The binder covered a surface of strands and adjoining loops on the autoproteolytic subunit of bacterial DNA polymerase V, an error-prone translesion polymerase. It was a 71-residue minibinder that met this surface with its fourth and fifth helices and its C-terminal tail.

Target sequence: MNHRPALRPAGRLASISRPGPLPLMGSRVRAGFPSPADDHLDTPLDLHAHVVKRPASTYFVRAEGDSMRGDGIHDGDLLVVDRSLEALPERILIVALDGELTVKRLRWIGQIAYLVASNPRFPAIALNGRDCQVWGVVTHVIHALPGGARP

Starting binder: QESIDEIAARLRRMSPEEVDEFLDEFLRSDQGRKMKVRDANRLLEVFQEKGLDEAYNRVATHQVAQNSVKQ

Co-folded model of the target and the binder:
């Protein structure tokens, strides 16, 4: 039945402006001099499409605390979560563990799966025999930098 | 009030449209606003079995907003 994306704009909402693709530099800042070839090419970037590969399986959460600081996740950061992805080793997951939601990295040590933090103050949590359900894989972190978000 | 197990059983019999209508009311109800993570897992299992992606995301997002994801 629904072979379209889960997100569907209402009919007349097409007249409500949404940001389109924005310029992306064709190369990294490499001394700022173009080559003699036509290297001014900007492939426009639609940030939503870049980050949200599968809208039907994607949602956003706010991180609280700092147990994943070593992976660049800070308090208040916005996390992009895709529940269609497999919980493979070394992926960062949203998990329900013992009735609480947490964000941790999955690691196998021998035949035992662990949820590990990237902050030495937080010990690894062995999963053998525990009530754990994966709610999705974190694919991106959006971190607002101090002083840079407002003029 | 209807238990989460009874709700899950009803949801399994509903069409996608009926599920959407149920969630519009349920998530605003006292039971939905106070739903524990374990109970939410029961509903998410149903939605995953039925391939109801939007319903899944609605309930997951609702639950995260209430419980904050702790690091």
């Amino acid at each position: 039945m629904n072979h379209r994306p889960a997100l569907r704009p209402a009919g007349r909402l097409a007249s409500i402006s949404r940001p389109g693709p924005l310029p992306l530099m064709g190369s990294r800042v490499r001394a700022g001099f173009p080559s003699p070839a036509d290297d001014h090419l900007d492939t426009p970037l639609d940030l939503h499409a870049h980050v949200v590969k599968r809208p039907a399986s994607t949602y956003f959460v706010r991180a609280e605390g700092d147990s994943m600081r070593g992976d660049g996740i800070h308090d208040g950061d916005l996390l992009v979560v895709d529940r269609s992805l497999e919980a493979l080793p070394e992926r960062i997951l949203i998990v329900a563990l013992d009735g609480e939601l947490t964000v941790k990295r999955l690691r196998w040590i021998g035949q035992i799966a662990y949820l590990v933090a990237s902050n030495p103050r937080f010990p690894a949590i062995a999963l053998n025999g525990r009530d754990c359900q994966v709610w999705g894989v974190v694919t991106h972190v959006i971190h607002a930098l101090p002083g840079g978000a407002r003029p | 009030q209807e238990s989460i197990d009874e709700i899950a059983a009803r949801l399994r019999r509903m069409s996608p449209e009926e599920v959407d209508e149920f969630l519009d009311e349920f998530l605003r109800s006292d039971q939905g606003r106070k739903m524990k993570v374990r109970d939410a897992n029961r509903l998410l299992e149903v939605f995953q079995e039925k391939g109801l992606d939007e319903a899944y995301n609605r309930v997951a997002t609702h639950q995260v907003a209430q419980n904050s994801v702790k690091q």

All structures and binding effects here were computed, and experiments might show something different.

## Mutant 1: E54L

E54L replaced a glutamate on binder helix 5 that had no steady contact with the target. Predicted binding was essentially unchanged, and the starting design remained the running best. The mutant could not be placed reliably, leaving the leucine's surroundings uncertain.

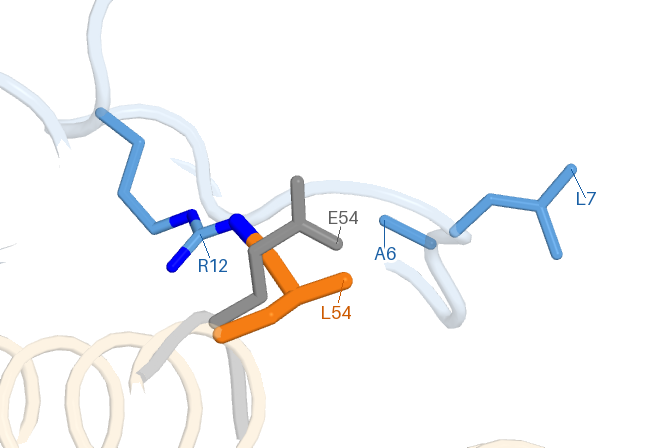
E54L, with the old side chain in gray, the new one in orange and target A6, L7 and R12 in blue. In every panel, a dashed line is a polar contact in that particular model; some don't hold up in repeat predictions, and the text doesn't count them.

## Mutant 2: L44F and V69L

L44F changed a helix 4 leucine lying against target W135. V69L changed a tail valine that touched target V61, L101, T102 and V103 and shared a backbone hydrogen bond with E64. The pair gave a large predicted gain and became the running best.

F44 stayed on target W135, now joined by binder V37 and A40. L69 reached target I94 and kept L101 through V103, but gave up V61 and the E64 bond. Binder K70 picked up target E100 and lost a backbone bond to V103. The larger side chains probably filled this hydrophobic surface better, though neither could be credited alone.

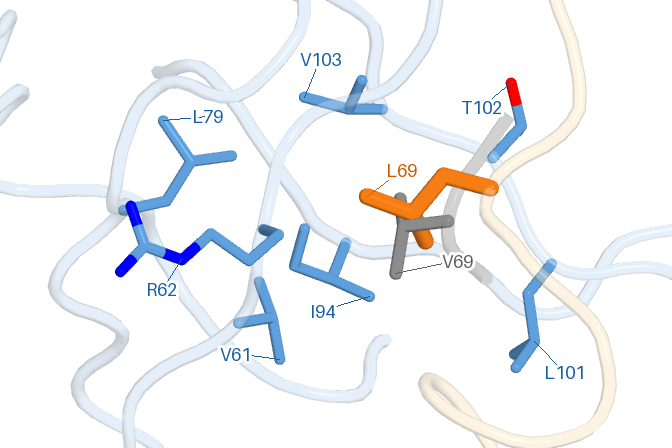
V69L among target residues including V61, I94, L101 and V103.

## Mutant 3: F44V

F44V put valine where the binder's phenylalanine met target W135. Predicted affinity fell sharply, and F44 was kept. No reliable complex emerged, but a short, branched side chain probably could not cover the tryptophan, and valine also suits helices poorly.

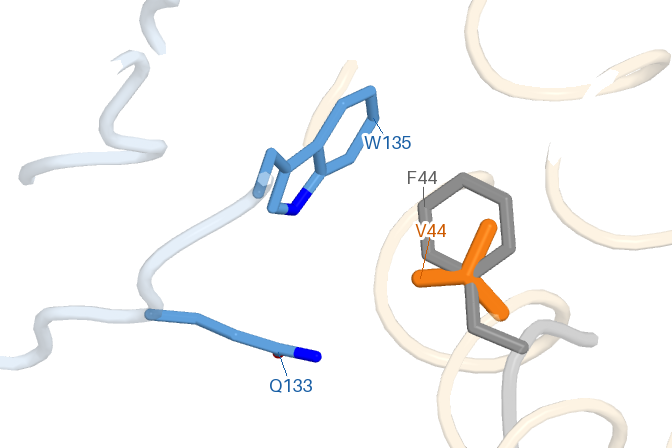
F44V beside target Q133 and W135.

## Mutant 4: Y56L

On helix 5, Y56L replaced a tyrosine resting against target R83. The mutant underperformed badly in silico and was set aside. Its position was unresolved, though leucine may have lacked the flat, polar ring that suits an arginine neighbor.

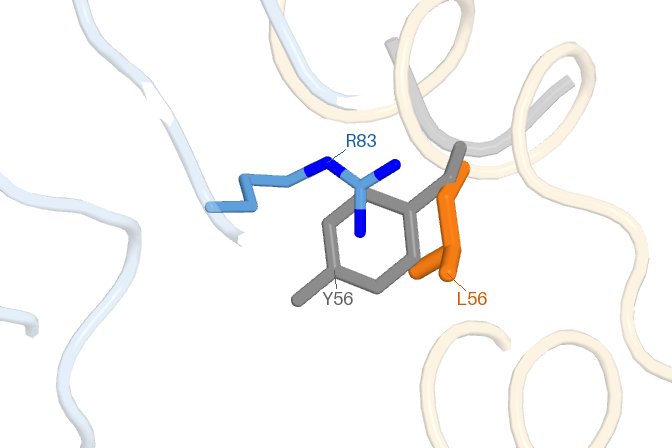
Y56L next to target R83.

## Mutant 5: N41I

N41I changed a helix 4 asparagine that touched and hydrogen-bonded to target Q133 and W135. Predicted binding was much weaker, so N41 stayed. There was no dependable structure to inspect, but isoleucine's inability to form side-chain hydrogen bonds was a likely cause.

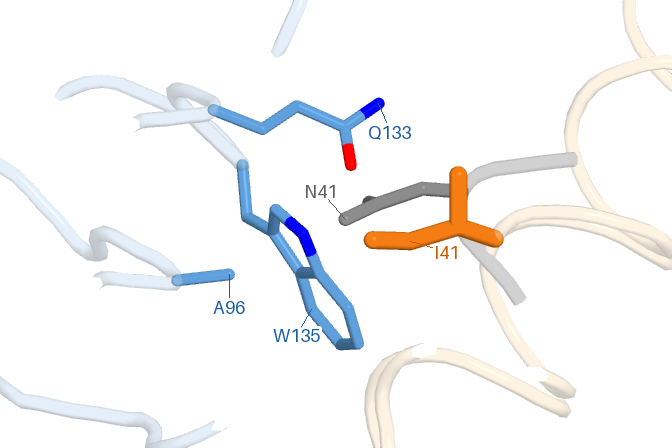
N41I with target A96, Q133 and W135.

## Mutant 6: N41F

N41F put an aromatic ring in place of the same asparagine and its bonds to target Q133 and W135. The result was a large predicted loss, and the change was dropped. No clear binding mode appeared. This position seemed to need a polar group more than extra hydrophobic surface.

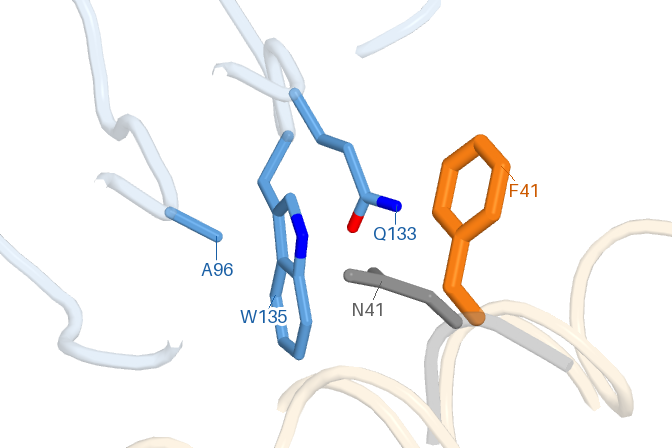
N41F near target A96, Q133 and W135.

## Mutant 7: D53R

D53R reversed the charge of a helix 5 aspartate that lay against target A56 and formed a salt bridge with R83. Predicted affinity fell steeply, leaving the running best unchanged. The complex was uncertain, but arginine would presumably turn that attraction into repulsion.

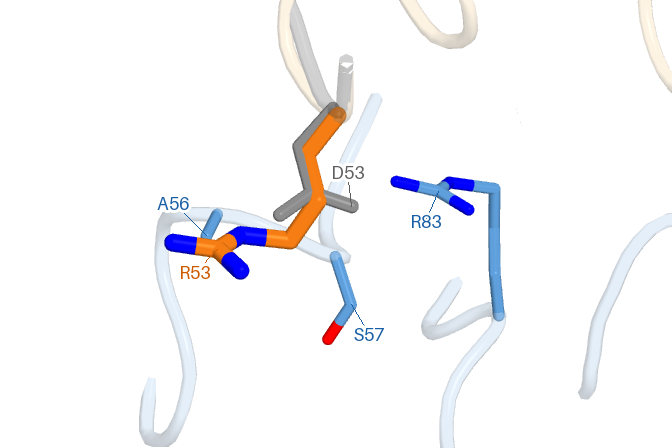
D53R laid onto the earlier design's pose, with target A56, S57 and R83.

## Mutant 8: Y56H

Y56H exchanged the binder tyrosine on target R83 for a smaller ring. This mutant far outperformed the running best in silico and took its place. H56 still lay against the arginine and also hydrogen-bonded to it. An uncharged histidine can accept such a bond while offering a flat face, which plausibly set it above both tyrosine and leucine.

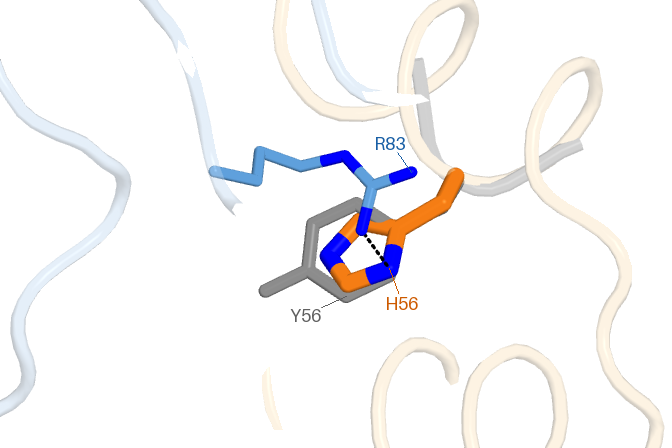
Y56H beside target R83.

## Mutant 9: N57E

N57E altered a helix 5 asparagine that touched target Y59 and hydrogen-bonded to R83 and the backbone of A56 and T58. A large predicted loss followed, and N57 was retained. No trustworthy placement was found. Glutamate is longer and cannot donate side-chain hydrogen bonds, so it probably fitted this network poorly despite the nearby positive charge.

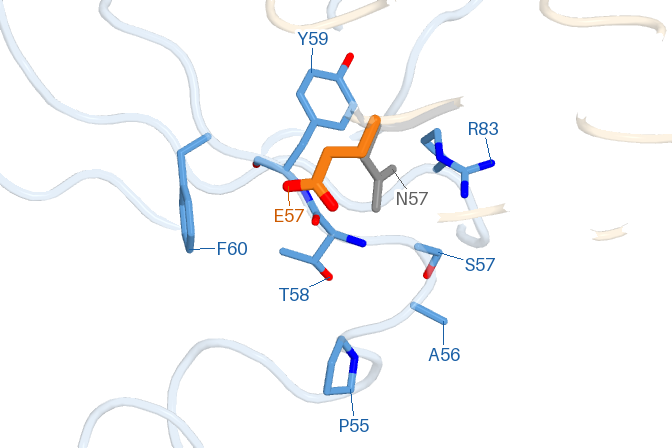
N57E laid onto the earlier design's pose, with target residues including A56, T58, Y59 and R83.

## Mutant 10: V37A and V64I

V37A shortened a helix 4 valine touching target G99, L101 and W135, while V64I enlarged a helix 5 valine on target V61. Predicted binding was weaker, and neither change was carried forward.

A37 lost target L101, whereas I64 added target Y59 and W135, and binder T61 also reached Y59. The lost packing may have outweighed these additions, or isoleucine may have crowded its site. The two effects could not be separated.

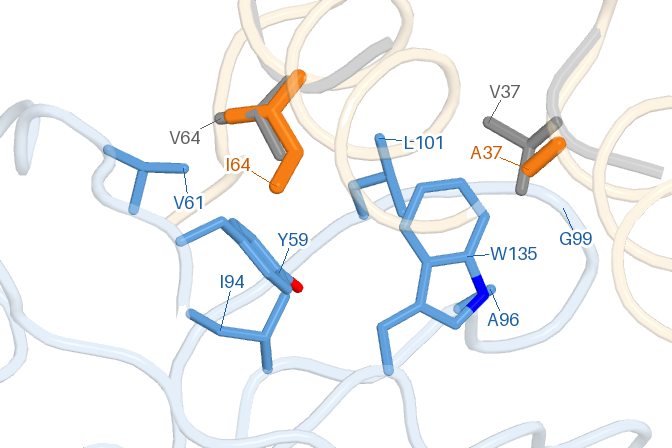
V37A and V64I with target residues including Y59, V61, G99, L101 and W135.

## Mutant 11: D53L

D53L substituted a hydrophobic side chain for the binder aspartate that touched target A56 and paired with R83. It underperformed by a wide margin in silico and was discarded. Although its contacts were unresolved, losses with both neutral and positive replacements pointed to the salt bridge itself as important.

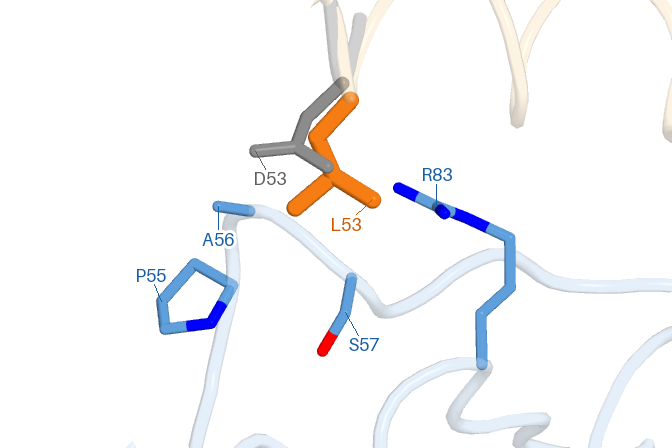
D53L laid onto the earlier design's pose, near target P55, A56, S57 and R83.

## Mutant 12: V37M and Q71L

V37M lengthened the binder valine on target G99, L101 and W135. Q71L replaced the terminal glutamine, which touched target G65, S67 and F122, hydrogen-bonded to the backbone of D66 and S67, and bonded to K104 through its own backbone.

Predicted affinity fell far below that of the running best, which stood. Neither new side chain could be located with confidence. Lost polar contacts at the tail, crowding by methionine, or both could have been responsible.

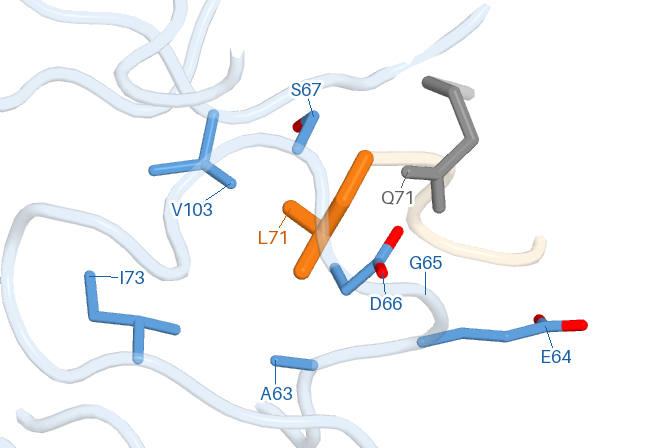
Q71L with target residues including E64, G65, D66 and S67.

## Mutant 13: S68G

S68G removed a tail side chain that hydrogen-bonded to target E64. Predicted affinity rose, making this the running best. G68 only grazed target E64 and L101, and binder N41 lost its hydrogen bond to target Q133, so the contacts did not explain the gain. Glycine's backbone freedom may have let the tail settle with less strain.

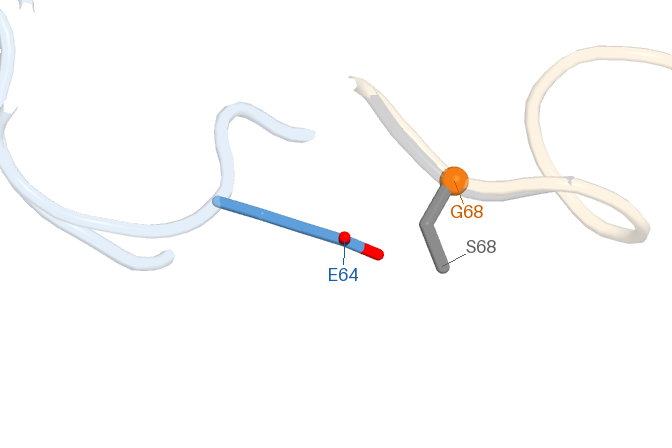
S68G next to target E64.

## Mutant 14: A60Y

A60Y introduced a large ring where a helix 5 alanine met target Y59 and W135. Predicted binding became far weaker, and alanine stayed. The mutant had no well-defined placement. Tyrosine probably overfilled a spot where the helix ran close to the target.

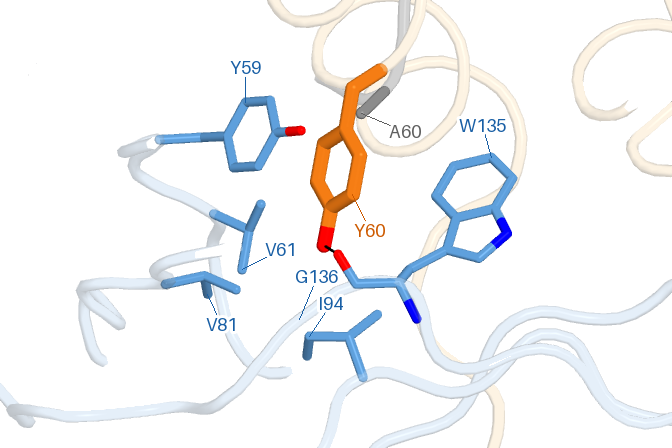
A60Y among target residues including Y59, V61, I94 and W135.

## Mutant 15: F44L and K70D

F44L returned the binder phenylalanine on target W135 to leucine. K70D reversed the charge of a tail lysine that touched target E100 and bonded through its backbone to L101 and T102. Together they produced a large predicted loss and were not kept.

L44 still touched target W135, but binder A40 no longer did, while binder N41 regained its bond to target Q133. D70 kept the lysine's contacts but brought negative charge close to target E100. Repulsion and reduced coverage of the tryptophan were both plausible causes.

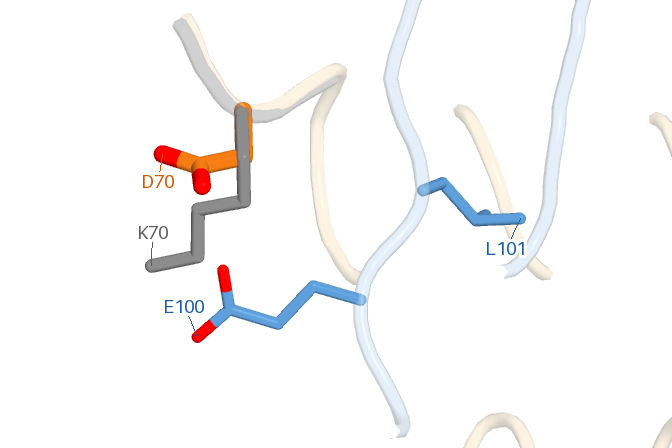
K70D beside target E100 and L101.

## Mutant 16: N41Q

N41Q added one carbon to the binder asparagine, which at this point touched target Q133 and W135 and hydrogen-bonded to the latter. Predicted affinity held about level, and the running best kept N41. Q41 touched both target residues but bonded to Q133 instead, and binder A40 lost contact with W135. Keeping the amide probably explained why glutamine was tolerated where isoleucine and phenylalanine were not.

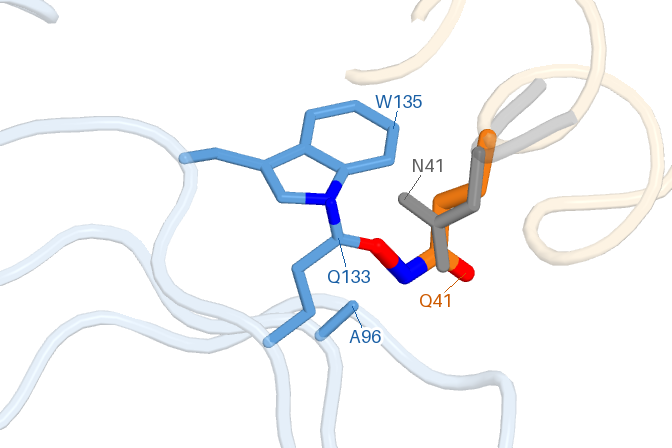
N41Q with target A96, Q133 and W135.

## What the predictions favored

The best design of the series carried L44F, Y56H, S68G and V69L. Its interface was modelled with confidence, and its predicted binding was far stronger than that of the start.

Final binder: QESIDEIAARLRRMSPEEVDEFLDEFLRSDQGRKMKVRDANRLFEVFQEKGLDEAHNRVATHQVAQNGLKQ

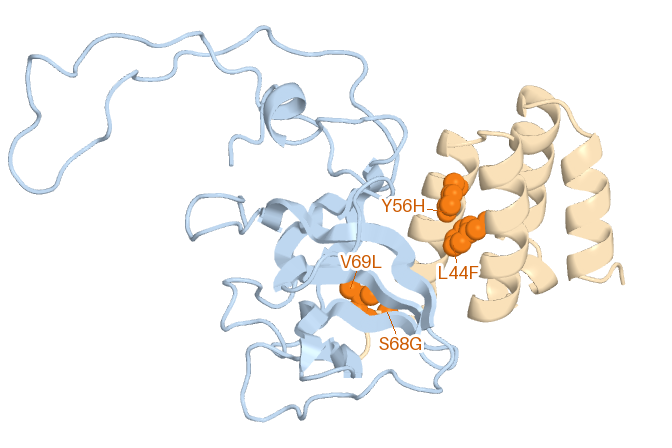
The whole final complex, with the target in pale blue, the binder in pale orange and side chains that differ from the start as orange spheres.

The predictions favored a binder that surrounded target W135 with closely fitted side chains: valine at 37, alanines at 40 and 60, an amide at 41 and a large hydrophobic residue, probably best aromatic, at 44. Around target R83 they favored a polar set on the binder, with an acid at 53, a hydrogen-bonding ring at 56 and asparagine at 57. The best tail had glycine at 68, along with leucine at 69, lysine at 70 and glutamine at 71, though those three positions were varied only in paired changes.

The predictions argued against hydrophobic replacements at binder positions 41 and 53, a short side chain at 44, leucine at 56, glutamate at 57 and bulk at 60. They also disfavored like charges facing target R83 and, less certainly, target E100.